# An antibody Fv against a Hyphomicrobiales transcriptional regulator

The binder covered an exposed loop, the two helices flanking it, and a neighboring patch near the N-terminus of its target, a transcriptional regulator protein from Hyphomicrobiales. All structures and binding changes described here were predicted by computation, and none was observed in an experiment.

Target sequence: MIENDIFRALADPTRRAIFEKLAAGGTNASALREGMEISQPAMSQHLSALRSAGLIKEERQGRFVNYEVDPDGLALIAQWLAKYRAYWPARIDALKLLLKDMDQ

Starting Fv: VH: EVQLVQSGAEVKKPGASVKVSCKASGYTYTHYYFYWVRQAPGQGLEWIGEINHASGNTNFNEKFKSRATLTVDTSTSTAYLELSSLRSEDTAVYYCARGYGFSYWGQGTLVTVSS VL: DIQMTQSPSSLSASVGDRVTITCKASQNIDDYLAWFQQKPGKAPKGLIRSATSLQSGVPSRFSGSGSGTDFTLTISSLQPEDFATYYCQQDDGYPITFGQGTKVEIK

Predicted complex (target, then binder):
Amino acid sequence: MIENDIFRALADPTRRAIFEKLAAGGTNASALREGMEISQPAMSQHLSALRSAGLIKEERQGRFVNYEVDPDGLALIAQWLAKYRAYWPARIDALKLLLKDMDQ
Amino acid sequence: EVQLVQSGAEVKKPGASVKVSCKASGYTYTHYYFYWVRQAPGQGLEWIGEINHASGNTNFNEKFKSRATLTVDTSTSTAYLELSSLRSEDTAVYYCARGYGFSYWGQGTLVTVSS
Amino acid sequence: DIQMTQSPSSLSASVGDRVTITCKASQNIDDYLAWFQQKPGKAPKGLIRSATSLQSGVPSRFSGSGSGTDFTLTISSLQPEDFATYYCQQDDGYPITFGQGTKVEIK
């Protein structure tokens, strides 16, 4: 259910790009548009879809709205990935052990 | 530099369809929309609709929604506007545009609809 | 639909004059307003985005001001190449709409 909403929201390449920009740092819709050639009503549609899927949240500051990644949304993605942990590359585990050994 | 080059002028009869192309060059791999705007002789500017280059999703001015089709060929970076059931009041210059604040415009395509 | 009303519809001015064009939106559009210049037989050219931000390559004699419903384009010292028709445009909501235009003519 919730997993379907998240995948539906991220299936659009533009919405993924918006999510990734917000993951690099929270900001408002106008700042997002500086790096993207999108009309304001189109940006509003994308942000609404991400928010409805629980992937981002908004904080109102007067007339301006700031957006940031919602950690609870990321947790749902992580839970979905965890169902398939048996397929995770062994190289990630080996790298973690190597990095641990380099601590001295 | 982004450049938008449109197809040549068209003369059509009422009831026909027209398909105008808009080829983008100098593009990057960023996400963007193609916008379509028309201008009847001696008149102002009228937004027809827009298409997301990456997804093909569209938004239309309701005035045109039943007769307009927007498509994109991503392999050639070319957007298309098809307008069907043409009437004499559809005589206009049709522009494509891109960019934040419609910063890049094609040269325009004159479509003349006459008996 | 959000209506955009420009004033005046036309004006006559001399080189060096200060020119002011206004644009009124039928509802609050925050700063989601752009200004365009169009010369006869040519495509429009973007001047201002986000009500006040000068587009790249646009001379500094052009400036935009306002927010909400009332917006102004100012040309501080009119040059010969500035005789054109000017349009405002909102992109706060669908459909995206333009003002009816203001023609700036040689006096």
């Amino acid at each position: 259910m919730i997993e379907n909403d998240i995948f539906r929201a991220l299936a659009d390449p533009t919405r993924r790009a918006i999510f990734e920009k917000l993951a690099a740092g929270g900001t408002n819709a106008s700042a997002l548009r500086e790096g993207m050639e999108i009309s304001q009503p189109a940006m509003s549609q994308h942000l609404s879809a991400l928010r409805s899927a629980g992937l981002i949240k908004e904080e109102r500051q007067g007339r301006f709205v700031n957006y940031e990644v919602d950690p609870d949304g990321l947790a749902l993605i992580a839970q979905w990935l965890a169902k398939y942990r048996a397929y995770w590359p062994a190289r990630i585990d080996a790298l973690k052990l190597l990095l641990k050994d380099m601590d001295q | 530099e982004v450049q938008l080059v449109q197809s040549g002028a068209e003369v059509k009869k009422p009831g026909a369809s027209v398909k105008v192309s808009c080829k983008a060059s100098g593009y990057t791999y960023t996400h963007y929309y193609f916008y379509w705007v028309r201008q009847a002789p001696g008149q102002g500017l009228e937004w027809i609709g827009e298409i997301n280059h990456a997804s093909g999703n569209t938004n239309f001015n309701e005035k045109f929604k039943s007769r307009a089709t927007l498509t994109v060929d991503t392999s050639t970076s070319t957007a298309y506007l098809e307008l069907s059931s043409l009437r004499s009041e559809d005589t206009a210059v049709y522009y494509c545009a891109r960019g934040y604040g419609f910063s890049y415009w094609g040269q325009g395509t004159l479509v003349t609809v006459s008996s | 639909d959000i209506q955009m009303t420009q004033s005046p519809s036309s004006l006559s001015a001399s080189v060096g004059d200060r020119v002011t064009i206004t644009c009124k939106a039928s509802q609050n559009i925050d700063d989601y307003l752009a200004w365009f210049q169009q010369k006869p037989g040519k495509a429009p050219k973007g001047l201002i985005r986000s009500a006040t931000s000068l587009q790249s390559g646009v001379p500094s004699r052009f400036s935009g001001s306002g927010s909400g419903t009332d917006f102004t384009l100012t040309i501080s010292s009119l040059q010969p190449e500035d005789f054109a028709t000017y349009y405002c445009q909102q992109d706060d909501g669908y459909p995206i709409t333009f003002g009816q235009g203001t023609k700036v003519e040689i006096k």

Heavy- and light-chain residues carry the prefixes H: and L:, and target residues carry none. Numbering is sequential along each chain rather than by an antibody scheme. The target loop ran from M36 to S39, with R33 and E34 in the helix before it, Q40, P41, A42 and Q45 in the helix after it, and D12, P13, T14 and A17 alongside. Each variant was made from, and compared with, the best design so far, called the parent.

## The loop and its flanking helices

The first variant combined H:S55T, H:Y100R and L:Y94W. H:S55 had grazed D12, H:Y100 in CDR-H3 had lain against R33 and E34, and L:Y94 in CDR-L3 had rested on P41 while hydrogen-bonding to the A42 backbone. With these swapped in, the Fv ended up a far weaker predicted binder, and the parent stayed. No reliable pose emerged. An arginine beside R33 may have been repelled, but the three effects could not be separated.

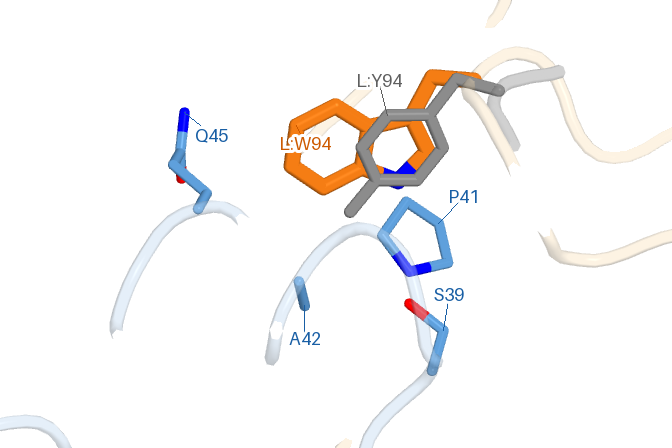
L:Y94W beside target S39, P41, A42 and Q45, with the old side chain gray, the new one orange and target residues blue. These views use one predicted model apiece and draw its polar contacts as dashes; the discussion ignores those that don't recur across predictions.

Next, L:Y94W was paired with H:Y33F. H:Y33, in CDR-H1, had packed against I38 and A42, bonded to the target's H46, and shared a backbone hydrogen bond with E37. The pair left the modelled hold far looser and was dropped. The complex could not be placed with confidence. Both mutations removed a tyrosine hydroxyl, and losing the two together may have been too much in this parent.

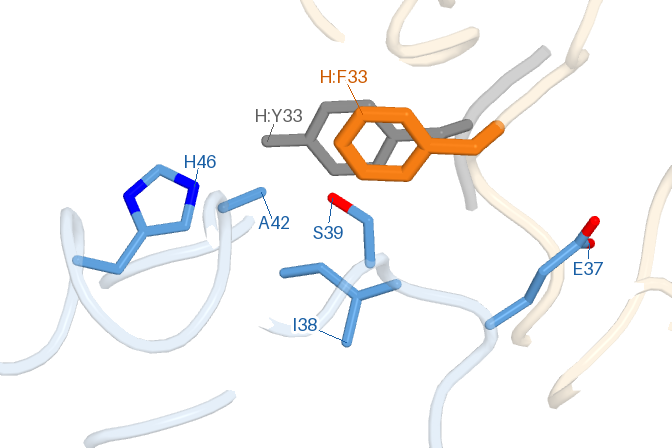
H:Y33F with target E37, I38, S39, A42 and H46.

H:N59Q lengthened a CDR-H2 residue that bonded to Q45, while H:G99H replaced a CDR-H3 glycine whose backbone bonded to E37. The binder bearing both was predicted to stick worse than the parent and was set aside. H:Q59 still reached Q45, but H:H99 only brushed E37. Despite new light-chain packing on R33 and S39, H:Y33 and H:Y35 lost their bonds to the loop's backbone, and H:H31 left M36. A side chain where glycine had none may have pushed the loop out of register.

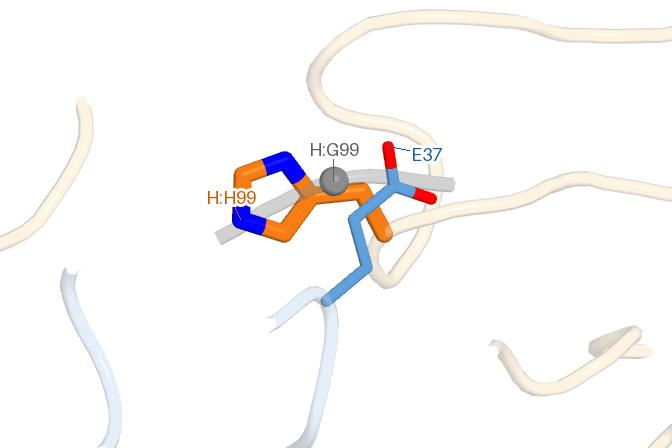
H:G99H next to target E37.

## CDR-H3 beside R33, E34 and E37

H:Y100H put a smaller ring against R33 and E34, and L:N28Y changed a CDR-L1 residue with no lasting target contact. Here the mutations kept predicted binding about steady, so the parent was retained. H:H100 bonded to the backbones of R33 and M36 and packed on E37, while L:Y28 stayed out of contact. H:H31 gained bonds to T14 and E37, but H:A54 left P13 and L:D91 lost its bond to Q40. Gains and losses apparently cancelled.

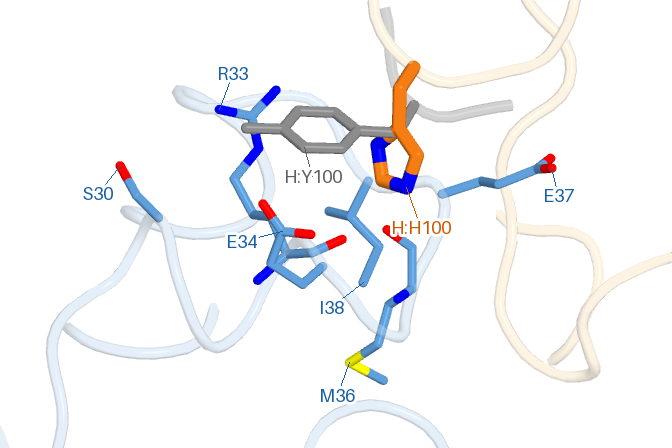
H:Y100H among target S30, R33, E34, M36, E37 and I38.

H:Y32K, H:R98Y and H:Y100N then altered this region together. H:Y32 had packed on E37, H:R98 had formed a salt bridge with it, and H:Y100 had covered R33 and E34. The swap produced a far weaker predicted binder, which was discarded. There was no trustworthy pose to inspect, but the new lysine presumably could not make up for the lost arginine and two displaced rings.

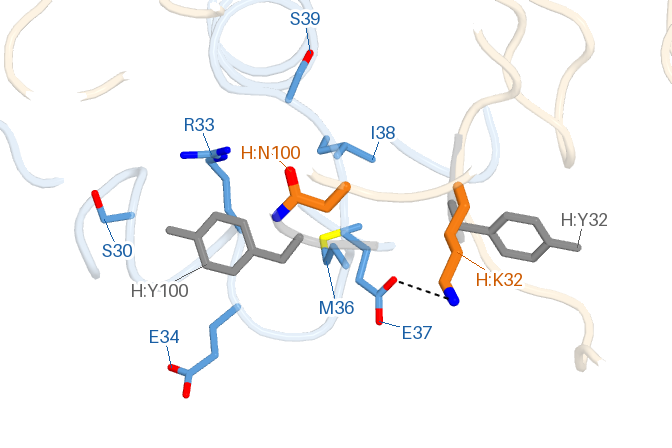
H:Y100N and H:Y32K near target S30, R33, E34 and M36 through S39.

## Around S39, Q40 and R33

H:Y33W enlarged the ring on I38 and A42, and L:Y32W enlarged the CDR-L1 ring on Q40. They left the computed hold far looser than the parent's and were not kept. No convincing arrangement was found. Tryptophan may have been too bulky at either site or both.

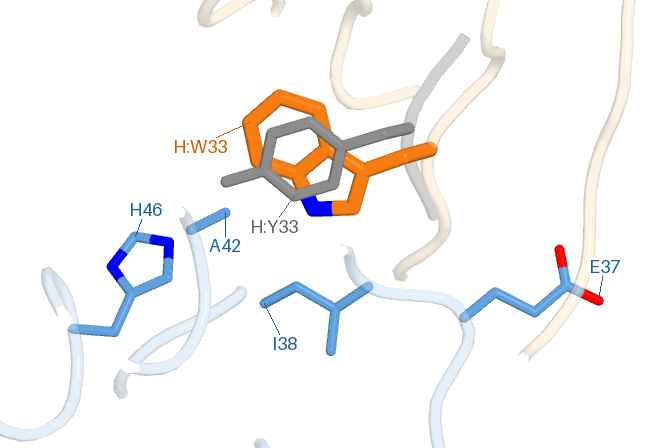
H:Y33W with target E37, I38, A42 and H46.

H:E50L replaced a CDR-H2 glutamate that hydrogen-bonded to S39, alongside L:D30Y at a position without steady contact. This binder was predicted to stick far worse, and the parent remained. Its pose was uncertain. Leucine cannot accept a hydrogen bond from serine, making H:E50L the likelier cause, although it was not tested alone.

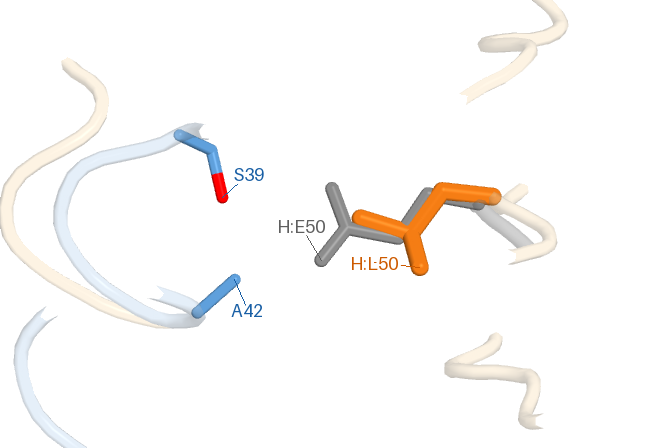
H:E50L beside target S39 and A42.

L:R49K and L:D91V changed two charged contacts. The framework residue L:R49 had paired with E34, while L:D91 in CDR-L3 had paired with R33 and bonded to the Q40 backbone. Here predicted binding fell sharply, and both were dropped. No dependable complex was obtained. Valine offers R33 no countercharge, and lysine, though still positive, may have lacked arginine's reach.

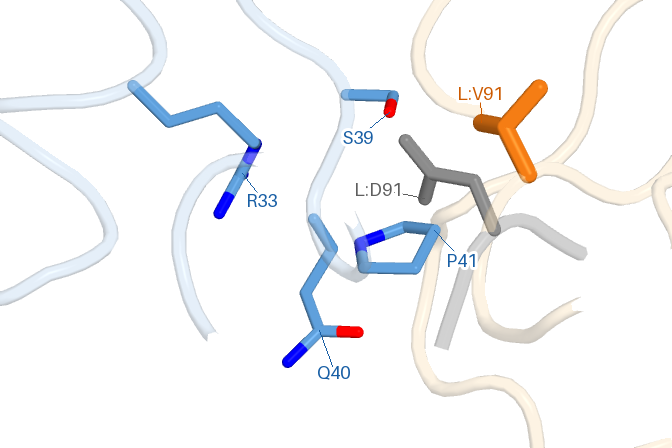
L:D91V with target R33, S39, Q40 and P41.

L:D91Y replaced the same partner of R33 and Q40, together with H:S55H at the fringe near D12. With these swapped in, the Fv was again a far weaker predicted binder and was rejected. Its placement was unresolved. Two quite different uncharged replacements had now accompanied a large loss, suggesting that R33 needed an acid opposite it.

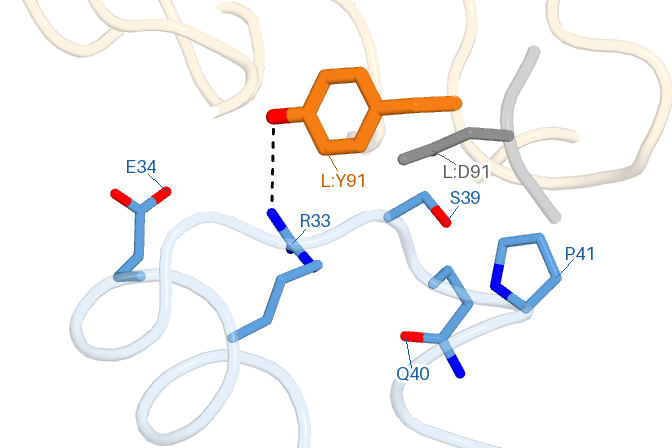
L:D91Y with target R33, E34, S39, Q40 and P41.

## CDR-H1, CDR-H2 and the patch near T14

H:Y33F returned, removing the hydroxyl that reached H46, this time with H:N52D at a CDR-H2 residue that bonded to T14. The pair left the predicted hold tighter, and this variant became the parent. H:F33 kept the E37 backbone bond and packed across I38, S39 and A42. H:D52 kept the T14 bond, though it sat near the like-charged D12. H:S55 took over from H:A54 on P13 and L:Y94 gained a bond to S39, while the H:N59 bond to Q45 and the H:G99 bond to E37 disappeared. The ring may have settled better against the loop, but neither mutation could be credited alone.

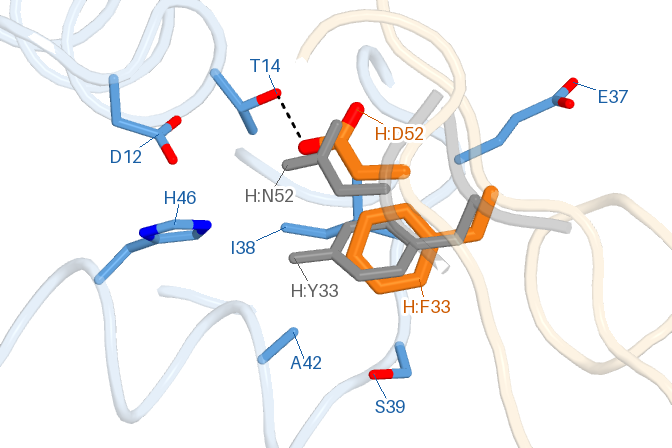
H:Y33F and H:N52D with target D12, T14, E37, I38, S39, A42 and H46.

On this parent came H:D52L, L:D91E and L:Y94N. The old residues had respectively bonded to T14, paired with R33, and covered P41 and Q45 while bonding to S39 and A42. The binder bearing all three was expected to stick far worse and was abandoned. It had no credible pose of its own. Glutamate preserved the charge facing R33, so the lost T14 bond and the missing ring were the more plausible causes.

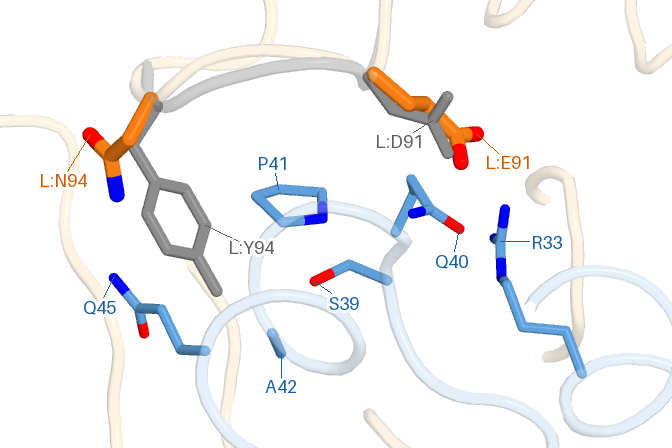
L:Y94N and L:D91E, laid onto the parent's pose, with target R33, S39, Q40, P41, A42 and Q45.

H:Y29I, H:Y32F and H:A54P followed. H:Y29 had packed on G35 and E37, H:Y32 on E37, and H:A54 had skimmed P13 and T14. Here the mutations lowered predicted binding, and the parent stood. H:I29 and H:F32 both still met E37, but the G35 contact was gone and H:P54 made no steady contact. These small changes did not clearly explain the loss, although proline may have constrained CDR-H2.

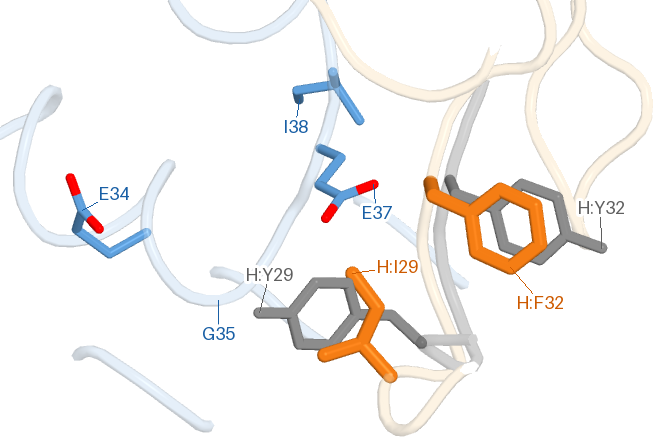
H:Y29I and H:Y32F near target E34, G35, E37 and I38.

H:H31Y, H:Y35Q and L:Y94S touched three well-connected sites. H:H31 had packed on P13, A17 and M36 and shared a backbone bond with E37. H:Y35 had held S39 by packing and a bond to its backbone, and L:Y94 had spanned S39, P41, A42 and Q45. The swap gave a far weaker predicted binder, which was not pursued. No pose was reliable. Removing two rings around S39 while enlarging another near M36 probably spoiled the fit.

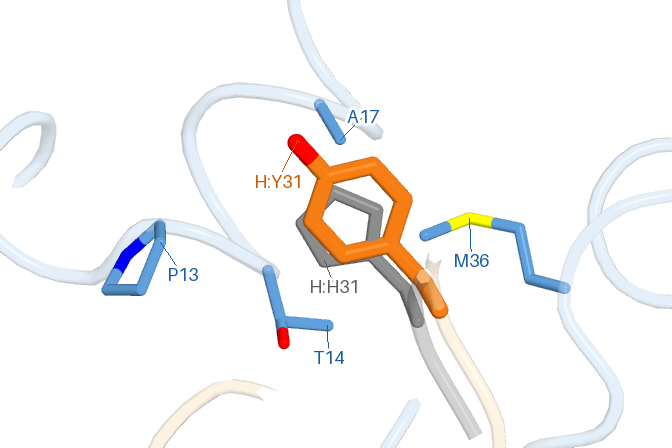
H:H31Y with target P13, T14, A17 and M36.

## CDR-L3 along the Q40 helix

H:Y32F, H:S55T and L:Y94W were then combined. H:Y32 had rested on E37 and H:S55 on P13, while L:Y94 had packed on P41 and Q45 and bonded to S39 and A42. The trio left the modelled hold tighter and was carried into the new parent. H:F32 and H:T55 kept their packing, and H:D52 no longer sat close to D12. L:W94 gave up the hydrogen bonds but lay across P41, A42 and Q45, a stretch that plausibly suited a broad ring. All three mutations had appeared in variants with poorer predictions, so their value seemed to depend on the surrounding residues.

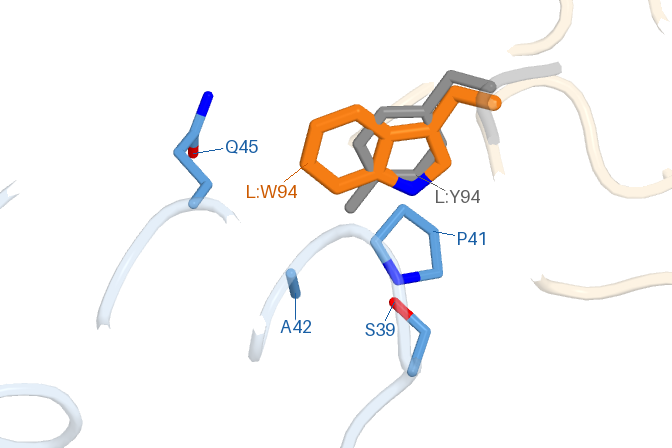
L:Y94W against target S39, P41, A42 and Q45.

H:Y29S removed a ring that packed on E37, and L:D91E lengthened the acid paired with R33. The binder bearing both was predicted to stick better and became the parent. H:S29 only grazed G35. L:E91 kept the salt bridge, packed on S39 and Q40, and bonded to the Q40 backbone. Its extra methylene probably let it serve both sites at once, although H:Y29S may also have contributed.

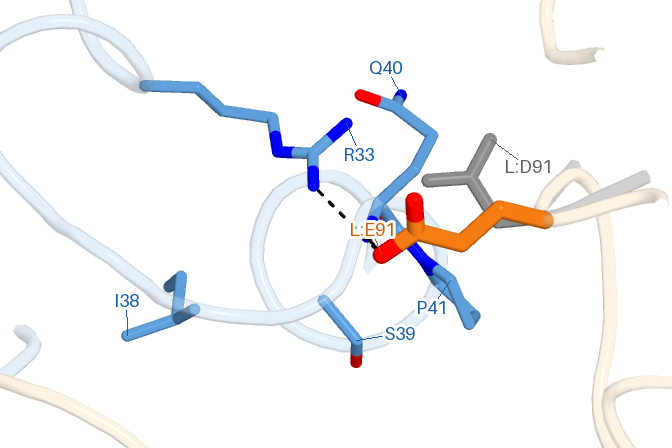
L:D91E with target R33, I38, S39, Q40 and P41.

## Side chains facing E37 through A42

H:F33V shrank the residue covering I38, S39 and A42, while L:D92Y changed one that only skirted P41. Here the pair lowered predicted binding and was dropped. H:V33 kept the E37 backbone bond but packed only on I38, and L:Y92 remained marginal. Valine was probably too short to cover the same surface.

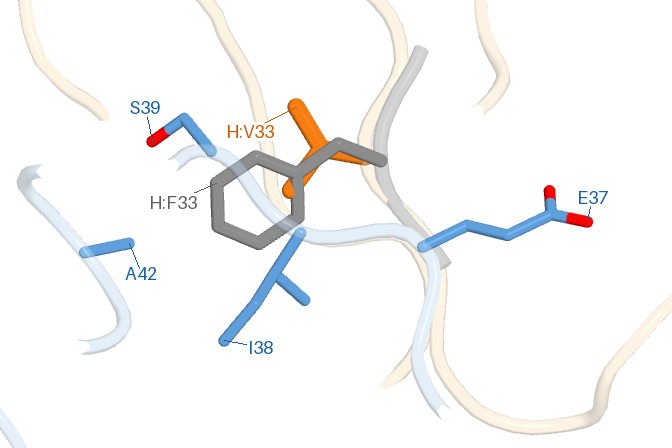
H:F33V with target E37, I38, S39 and A42.

H:F32M and H:F33I replaced both the ring on E37 and the ring across I38, S39 and A42. With these swapped in, the Fv was a weaker predicted binder, and the parent was kept. H:M32 scarcely met E37, and H:I33 packed only on E37 and I38. The backbone bonds from H:31 and H:33 to E37 and from H:Y35 to S39 vanished, as did the L:E91 packing on S39. Hydrophobicity alone seemed insufficient, and flat rings may have helped align the backbones.

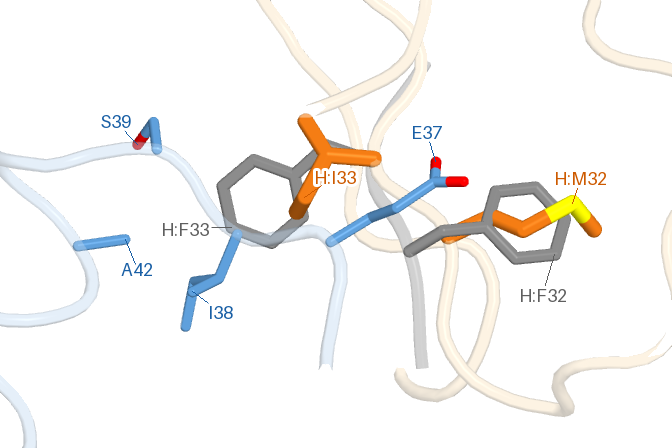
H:F33I and H:F32M with target E37, I38, S39 and A42.

H:Y35K, L:E91D and L:I96F converged on S39. H:Y35 had packed on it and bonded to its backbone, L:E91 had linked it with R33 and Q40, and L:I96 had brushed it. They left the predicted hold far looser and were discarded. H:K35 made no lasting contact, and L:D91 kept only its salt bridge. L:F96 gained packing on S39 and P41, but H:F33 left S39, and both CDR-H1 backbone bonds to E37 were lost. The new ring apparently could not replace the network around the loop.

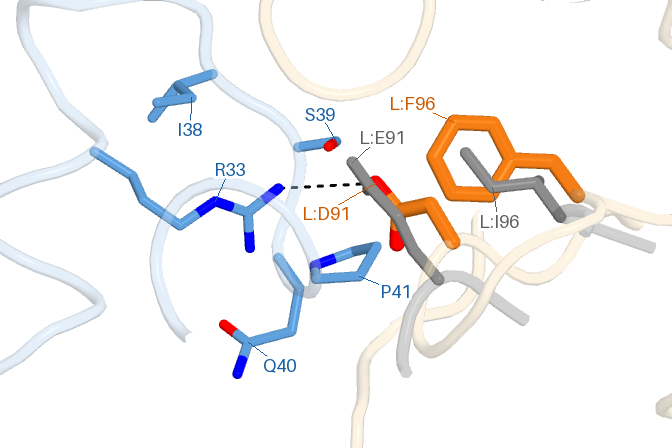
L:E91D and L:I96F with target R33, I38, S39, Q40 and P41.

## The whole interface

The best design carried H:Y29S, H:Y32F, H:Y33F, H:N52D, H:S55T, L:D91E and L:Y94W. It had a confidently modelled interface and far better predicted binding than the starting Fv.

Its sequence: VH: EVQLVQSGAEVKKPGASVKVSCKASGYTSTHFFFYWVRQAPGQGLEWIGEIDHATGNTNFNEKFKSRATLTVDTSTSTAYLELSSLRSEDTAVYYCARGYGFSYWGQGTLVTVSS VL: DIQMTQSPSSLSASVGDRVTITCKASQNIDDYLAWFQQKPGKAPKGLIRSATSLQSGVPSRFSGSGSGTDFTLTISSLQPEDFATYYCQQEDGWPITFGQGTKVEIK

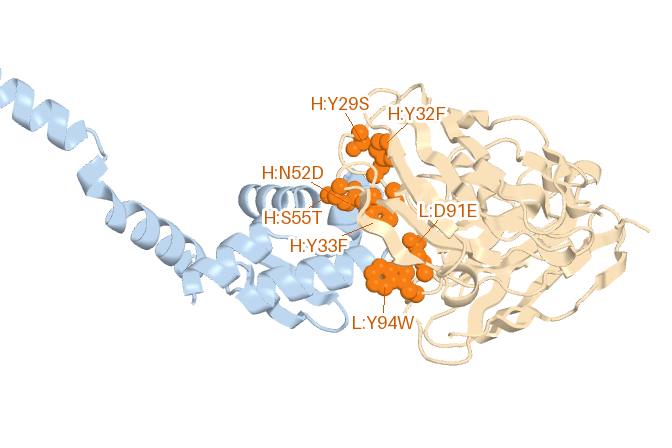
The whole final complex, with the target pale blue, the binder pale orange and side chains that differ from the start as orange spheres.

The predictions favored a binder that gripped the loop from E37 to S39. H:H31 and H:F33 bonded to the E37 backbone, H:F32 packed against that residue, and H:R98 matched its charge. Phenylalanine at H:33 covered I38, S39 and A42, while H:Y35 and H:E50 supplied hydrogen bonds to S39.

On the flanking helices, the favored arrangement was an acid at L:91 facing R33, preferably glutamate, and arginine at L:49 facing E34. Rings covered the rest: tyrosine or histidine at H:100, tyrosine at L:32 on Q40, and an aromatic at L:94 over P41, which was tryptophan in the best design. Near the N-terminus, small polar residues at H:52 and H:55 met T14 and P13, although H:D52 again lay close to D12 in the final model.

The predictions argued against branched aliphatic residues or tryptophan at H:33, a bulky residue at H:99, small polar residues at L:94, and removing the partners of R33, E37, S39 or T14. Because every variant combined mutations, these preferences are inferences, and a substitution is best judged together with its neighbors.